# Designing a minibinder against FliL

A histidine sits amid a largely helical patch on the bacterial flagellar protein FliL, offering a ring that can both pack and form hydrogen bonds. Here a 67-residue minibinder is edited against that patch. All structures and binding effects described come from computation, and none is an experimental observation.

Target sequence: MQIACLILFSAGLFATPLKAGEDGSSGSVLYYEISPSLVANLAKGGKYIRCDVQLMTKDEDFLEQMRLHGPAIRHELLLLLSEQDGKVIKTSQGKEQLRKQALESVSRVMKKIAGSDSVQALYFTTYYVK

Starting binder: GKRIISYYPSDYKESYINAIELDLDKNELTLYRVKDKDDEKVEKGAKLYLDYLRENKFPDVELKIIQ

In silico complex, binder last:
């Protein structure tokens, strides 16, 4: 449940007209949690990375496609992580670049295997580089 | 030795793949399929992922599907 719904009681001008106009077209923010944690040996600059990832979409059909293709998403992300330099991805900028690359990789593999790339964001919910 | 990535299945009940393994020394992509699932769906998904990998770094990889 989003807190924003309570914040959007407007100036009370048109009581609940926003609810009357609600047709559900915007879609809810939906998350697919990649579980268990991703663990990959690093190409250089360290030993391994362990992280937890959430993918965000606003498309319910795409959420089901991510669930269906979870093994492929995991495998693609493990390949990406295994190519990394630990010295780079320990930094804040390296982590952000990796997040962007991971999002792009998920988008590419899902476009290929499911015909859709409706993933909107990727978040690291835990992140450990050794 | 090339890195080998092992994987186990997602929690989604409708998934038809338990694990995916890429063996870079043998150029083999192994998909460990769920039993009693739609063979056509498994084969189509597997070929699409194989094609994705061949287009994206592993042009010589060959597919193997195991129950």
């Amino acid at each position: 449940m989003q807190i924003a719904c309570l914040i959007l009681f407007s100036a009370g001008l048109f009581a609940t007209p926003l609810k009357a106009g609600e047709d559900g077209s915007s879609g809810s923010v939906l998350y697919y949690e990649i579980s268990p944690s991703l663990v990959a040996n690093l190409a250089k600059g360290g030993k391994y990375i362990r992280c937890d990832v959430q993918l965000m979409t606003k498309d319910e059909d795409f959420l089901e496609q991510m669930r269906l293709h979870g093994p492929a998403i995991r495998h693609e992300l493990l390949l990406l992580l295994s190519e990394q330099d630990g010295k780079v991805i320990k930094t804040s900028q390296g982590k952000e670049q990796l997040r962007k690359q991971a999002l792009e990789s998920v988008s590419r593999v899902m476009k290929k295997i499911a015909g859709s790339d409706s993933v909107q964001a990727l978040y690291f919910t835990t992140y450990y580089v050794k | 030795g090339k890195r080998i990535i092992s994987y186990y299945p997602s929690d989604y009940k409708e998934s038809y793949i338990n694990a995916i393994e890429l063996d870079l020394d043998k150029n083999e992509l192994t998909l460990y399929r769920v039993k009693d699932k739609d063979d056509e769906k498994v084969e189509k998904g597997a070929k699409l992922y194989l094609d994705y990998l061949r287009e994206n770094k592993f042009p010589d990889v060959e597919l193997k599907i195991i129950q």

The histidine is target H75. At the start, binder I20 and L22 on the second strand lie against it, and binder Y49 on the helix hydrogen-bonds to it. Binder Y52 reaches target E76, while loop residues Y12 and Y16 of the binder cover target L68.

Each round edits the template, meaning the best design so far. Edits carry forward only when a variant becomes the new template.

## The aromatic residues and their neighbours

Round 1. What does Y7→W + Y12→I + D51→Y do to the binder?

Result: Computed binding goes down sharply. In the template, binder Y12 hydrogen-bonds to target E64 and rests on R67 and L68, whereas binder Y7 and D51 only graze target R74 and K112, respectively. The variant cannot be placed reliably. Losing the Y12 contacts is a plausible cause, but the three edits cannot be separated.

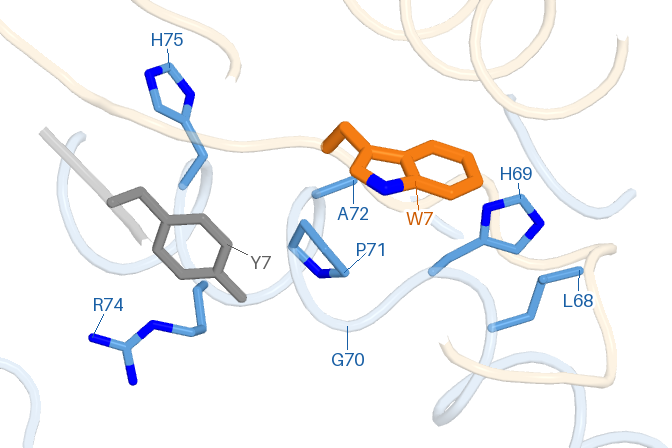
Y7→W overlaid on the template's pose near target P71, R74 and H75, with the old side chain gray, the new one orange and target residues blue. Here and below, any dashes link polar atoms that lie close in one sampled model; the discussion ignores those that don't recur across predictions.

Round 2. How does Y49→M fare in the binder's helix?

Result: The edit is predicted to be very damaging. The tyrosine fits against target A72, H75 and V109 and hydrogen-bonds to H75. With methionine, no dependable binding arrangement emerges, suggesting that a flexible hydrophobic chain cannot replace the rigid ring and its hydroxyl.

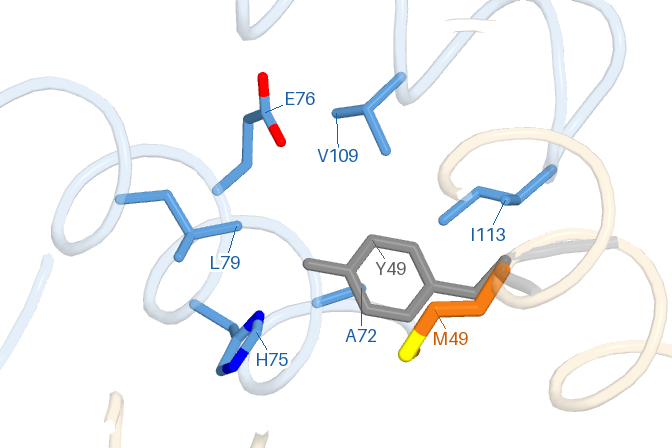
Y49→M overlaid on the template's pose, among target A72, H75 and V109.

Round 3. What about Y49→F?

Result: This is also expected to reduce affinity greatly. Phenylalanine keeps the ring, yet the binder's position becomes uncertain. Only the hydroxyl is missing, which points to its hydrogen bond with target H75 as an important anchor.

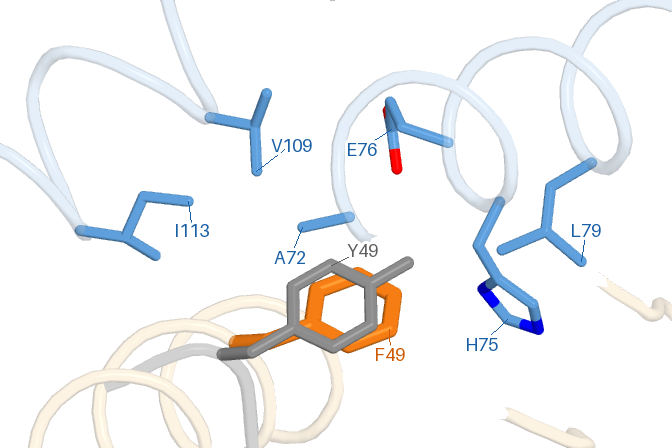
Y49→F overlaid on the template's pose, beside target A72, H75 and E76.

Round 4. What follows from D11→K + L22→S + Y52→W?

Result: Computed binding goes up substantially, and this variant becomes the template. Binder S22 gives up leucine's contact with target L79 but stays against H75 and adds a hydrogen bond to it. Binder W52 keeps tyrosine's hydrogen bond to target E76 and its packing with E76, R108, V109 and K112. Loop position 11 has no stable contact before or after.

Elsewhere, binder Y49 now packs against and hydrogen-bonds to target E76, and binder F58 meets target L79. A polar partner for the histidine and a broader ring at position 52 may both contribute, though neither is tested alone.

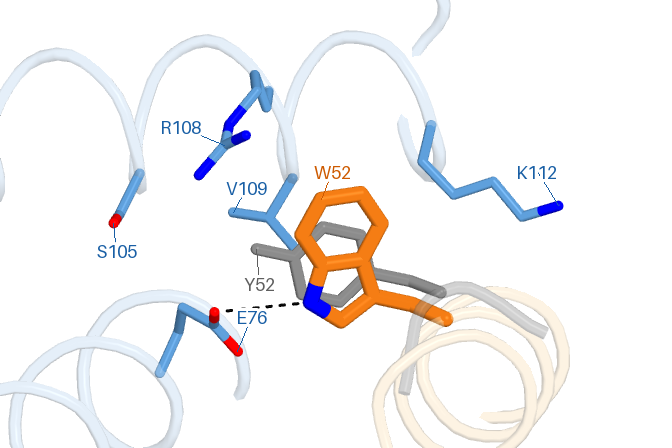
Y52→W with target E76, R108, V109 and K112.

## Around the hydrophobic rim

Round 5. What is the effect of N18→L on the binder's second strand?

Result: It is expected to hurt badly. Asparagine only brushes target P71, and leucine makes no lasting contact. So small a change at the interface does not explain the size of the loss.

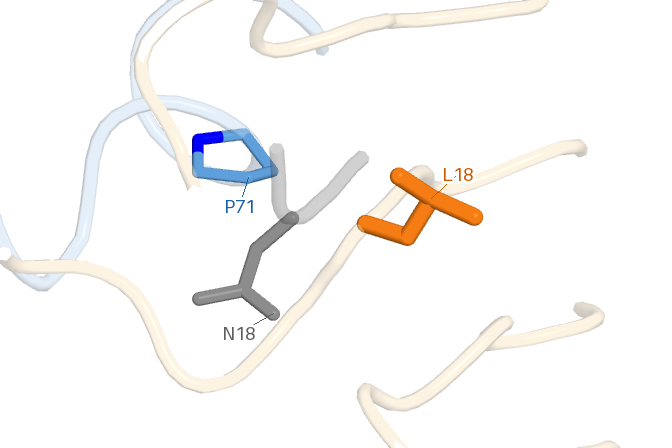
N18→L near target P71.

Round 6. How does the binder respond to the loop edit F58→L?

Result: Predicted affinity falls steeply. The phenylalanine lies against target L79, and the leucine variant has no trustworthy placement. Leucine is hydrophobic too, so the ring's reach or flat surface may be what counts.

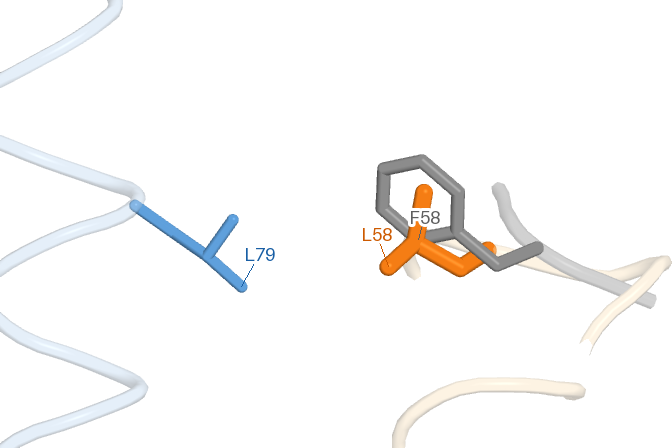
F58→L near target L79.

Round 7. And L48→V, in the helix?

Result: Computed binding drops a long way. Binder L48 makes a hydrophobic contact with target I113, while the valine complex is too uncertain to read. Valine is shorter and less suited to helices, so it could cost both reach and local stability.

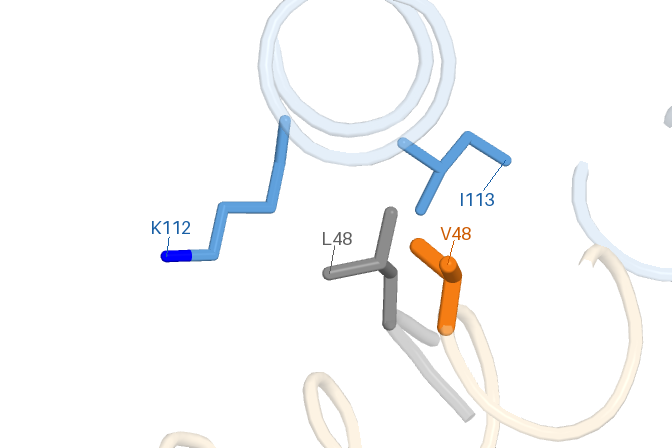
L48→V beside target K112 and I113.

## The strands and helix across the central face

Round 8. What comes of K2→T + I5→M + S22→L?

Result: Together they are predicted to be highly damaging. Binder K2 hydrogen-bonds to the backbone of target S82, whereas threonine finds no steady partner. Position 5 skims target L78 either way. Leucine at 22 still touches target H75 but cannot hydrogen-bond through its side chain. The lost polar links are likely causes, in unknown proportions.

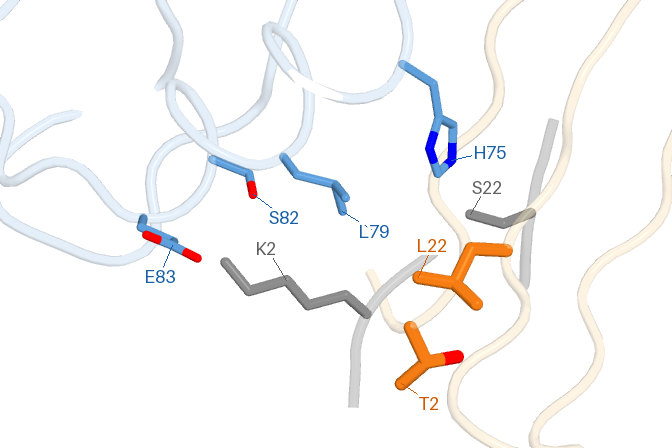
S22→L and K2→T with target H75, L79, S82 and E83.

Round 9. How does I4→W + L48→W + Y49→S turn out?

Result: The combination is expected to reduce affinity severely. In the template, binder I4 lies on target H75, L78 and L79, binder L48 meets target I113, and binder Y49 bonds to target H75 and E76. No reliable complex is predicted afterwards. Removing Y49 could be enough, given rounds 2 and 3, so little can be concluded about either tryptophan.

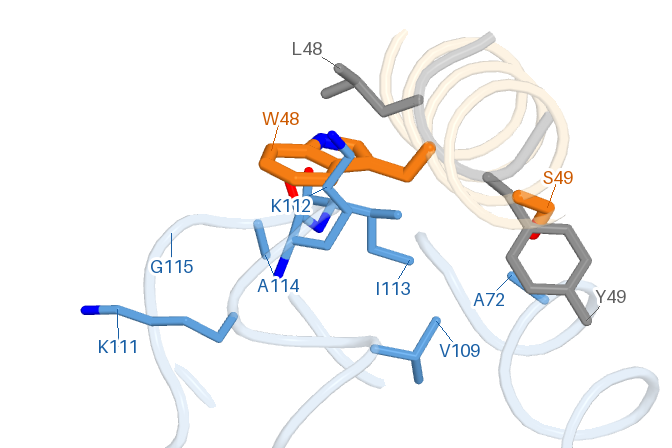
Y49→S and L48→W overlaid on the template's pose, near target A72, V109, K112 and I113.

Round 10. What happens with Y7→I on the first strand?

Result: Computed binding goes down heavily. Binder Y7 has only glancing contacts with target P36, V39, R74 and L78, yet the variant lacks a credible pose. Those contacts do not account for the loss; the ring may instead support the binder's own structure.

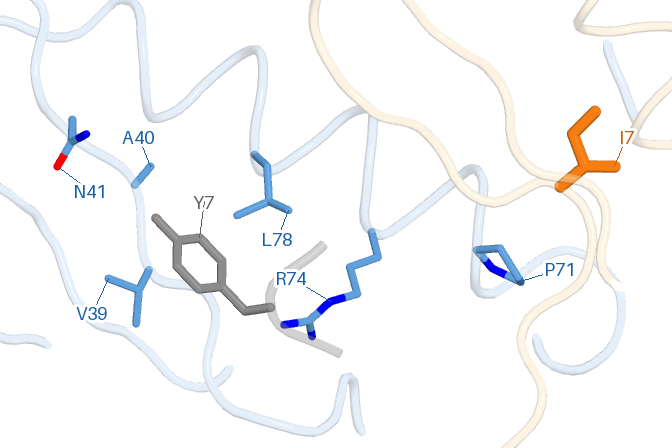
Y7→I overlaid on the template's pose, near target V39, R74 and L78.

Round 11. What does G45→L do in the helix?

Result: The edit is expected to enhance affinity, and it joins the template. Glycine, with no side chain, scarcely reaches target H69 and I113, while leucine settles against target L68. Hydrogen bonds also appear from binder Y8 to target Y32 and from binder N56 to target R108. Binder Y12 gains packing with target R67, as binder I20 leaves target A72.

Leucine may help by covering hydrophobic surface, by steadying the helix, or both.

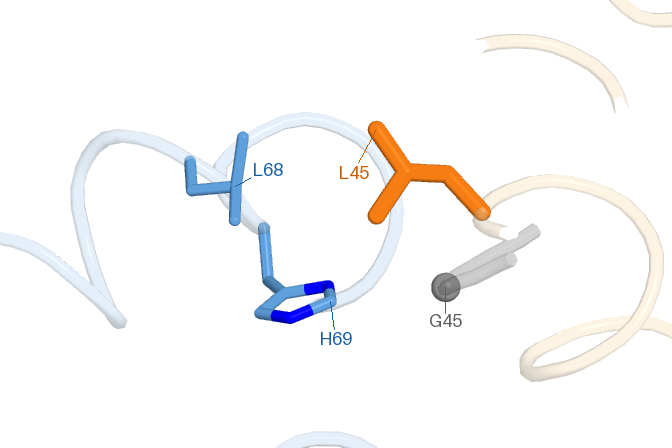
G45→L beside target L68 and H69.

Round 12. How does E14→D play out in the loop between the strands?

Result: It is predicted to be tolerated, with binding about level, so the template keeps E14. That glutamate sits near another negative charge, target E64. The shorter aspartate loses this close approach and lightly touches target L68. Evidently, easing the repulsion this way offers little.

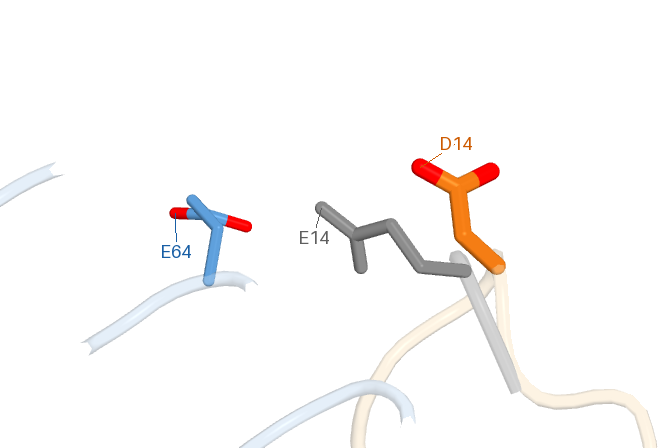
E14→D near target E64.

Round 13. What does Y49→M do on the present template?

Result: Once more, computed binding goes down sharply. This time the complex can be read. Tyrosine contacts target A72, H75, E76 and V109 and hydrogen-bonds to H75 and E76, but methionine retains only A72. Binder L53 picks up target H75 and binder I20 regains target A72, while the links from binder L45 to target L68 and binder N56 to target R108 disappear. The accumulated edits do not seem to make the tyrosine dispensable.

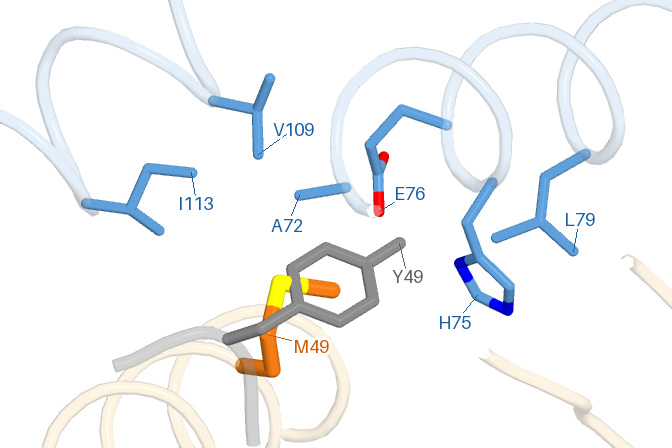
Y49→M among target A72, H75, E76 and V109.

Round 14. What about L53→Y, one helical turn along?

Result: This is expected to hurt considerably. Leucine only skirts target H75, E76 and L79, whereas tyrosine presses on H75 and hydrogen-bonds to it. Other contacts shift, with some gains, but binder S22 loses its packing with target H75, binder Y8 with target R74, and binder L45 with target L68. The ring may crowd an already occupied site, costing more than its new bond returns.

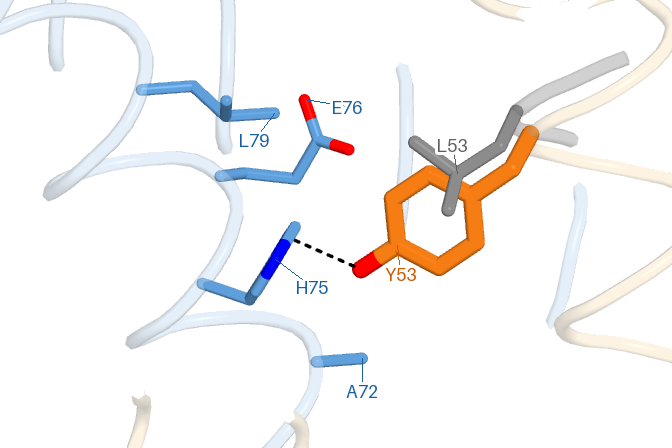
L53→Y with target A72, H75, E76 and L79.

## The binder's N-terminus and first strand

Round 15. Where does K2→H leave the design?

Result: Computed binding goes down. In this template, binder K2 is only loosely in touch with target S82 and E83. Histidine packs against S82 and hydrogen-bonds to it, and binder S6 and Y8 gain bonds to the target's backbone. However, binder Y8 slips off target R74 and binder L45 off target L68. Those shifts, or the loss of positive charge near target E83, might outweigh the gains.

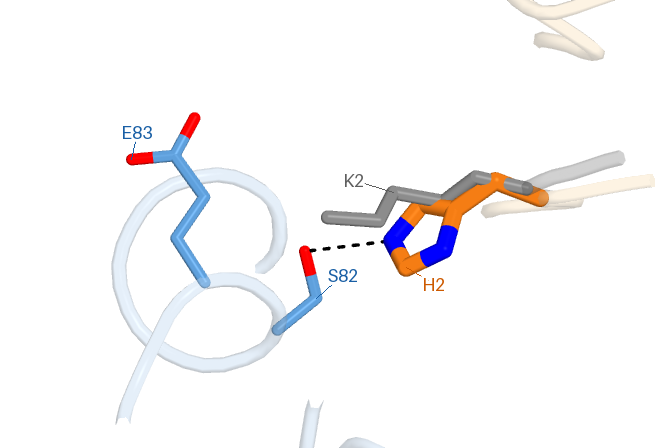
K2→H beside target S82 and E83.

Round 16. How does S6→Y fare?

Result: The edit is predicted to be severely damaging. Binder S6 sits directly against target H75, and with tyrosine the binder finds no convincing placement. There is probably too little room for a large ring between the strand and the target helix.

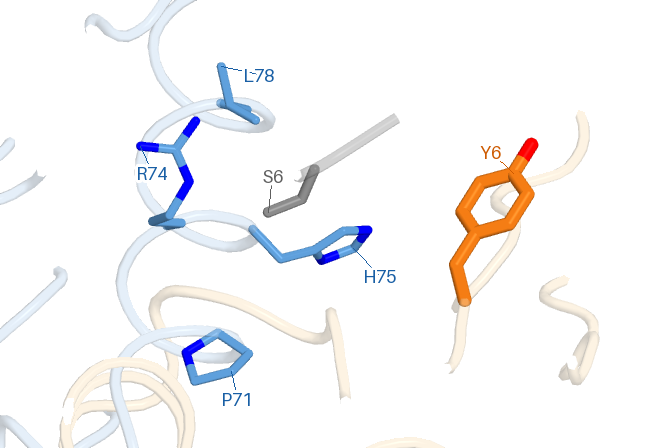
S6→Y overlaid on the template's pose, near target P71, R74, H75 and L78.

Round 17. What does Y7→I do now that L45 is in place?

Result: It is again expected to reduce affinity greatly. Binder Y7 now has a backbone hydrogen bond with target R74, and the variant again cannot be positioned with confidence. Isoleucine could in principle keep a backbone bond, so an indirect effect on the strand's shape remains plausible.

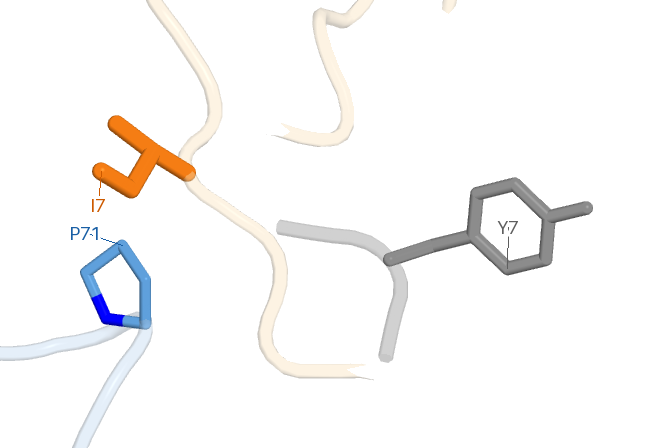
Y7→I overlaid on the template's pose, near target P71.

## The loops, second strand and helix

Round 18. What is the effect of the loop edit K11→G?

Result: Computed binding is essentially unchanged, and the template stays. Lysine just reaches target E33 and S35, while glycine has no persistent contact. Binder S6 gains contacts with target P71 and R74, and binder Y12 bonds to target E64, as binder Y8 and L45 lose their packing with target R74 and L68, respectively. The lysine appears to matter little, and that L45 contact can apparently be traded for others.

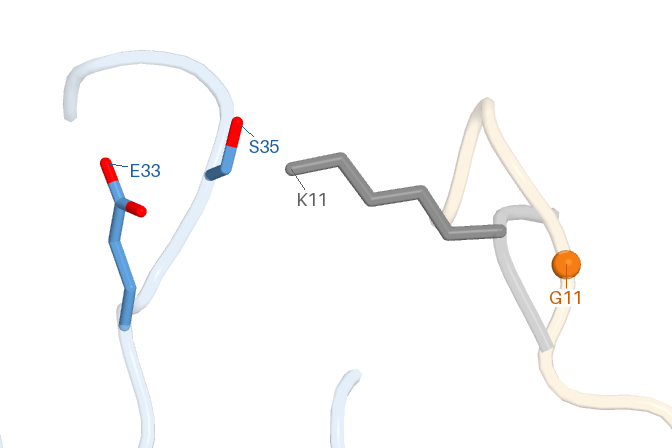
K11→G near target E33 and S35.

Round 19. What follows from S22→L + L24→K + W52→Y?

Result: The set is expected to hurt and is not kept. Binder position 22 exchanges its hydrogen bond and packing with target H75 for contact with L79. Binder L24 rests on target L79, whereas lysine only grazes L79 and S82. Tyrosine at 52 keeps the same partners as tryptophan, but among other shifts, binder Y49 loses its hydrogen bond to target E76. A thinner polar network and a charge beside a hydrophobic patch could each contribute.

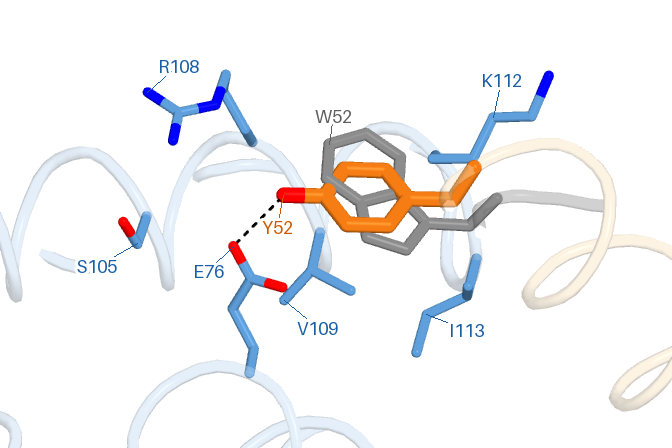
W52→Y with target E76, R108, V109 and K112.

## The whole interface

The best design is the template from round 11, carrying D11→K + L22→S + G45→L + Y52→W. Its computed binding is far better than that of the start, and its interface is predicted with confidence.

Final binder: GKRIISYYPSKYKESYINAIESDLDKNELTLYRVKDKDDEKVEKLAKLYLDWLRENKFPDVELKIIQ

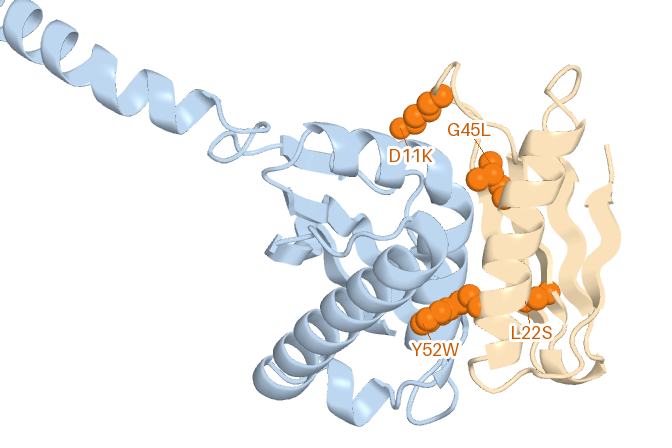
The final complex, with the target pale blue, the binder pale orange and side chains that differ from the start as orange spheres.

At the centre, the predictions favor well-placed hydrogen-bonding partners for target H75 and E76. Binder Y49 serves both, and neither phenylalanine nor methionine substitutes for it. Small serines at binder positions 6 and 22 fit beside H75, while W52 bonds to target E76 and covers R108, V109 and K112. The support for S22 and W52 comes only from combined edits.

Around this centre, they favor hydrophobic cover: binder L45 near target L68, binder L48 on target I113, binder I17 and I20 on target P71, and binder I4 and L24 on target L79. At the edges, binder Y8, E55 and N56 make polar links to target Y32, K112 and R108, respectively, though these are not tested directly. Binder loop positions 11 and 14 accept the substitutions tried.

The predictions argue against adding bulky rings beside the histidine at binder positions 6 or 53, shrinking L48 or F58, and exchanging K2 for histidine. They also favor keeping binder Y7 and N18, whose modest contacts understate the computed cost of replacing them.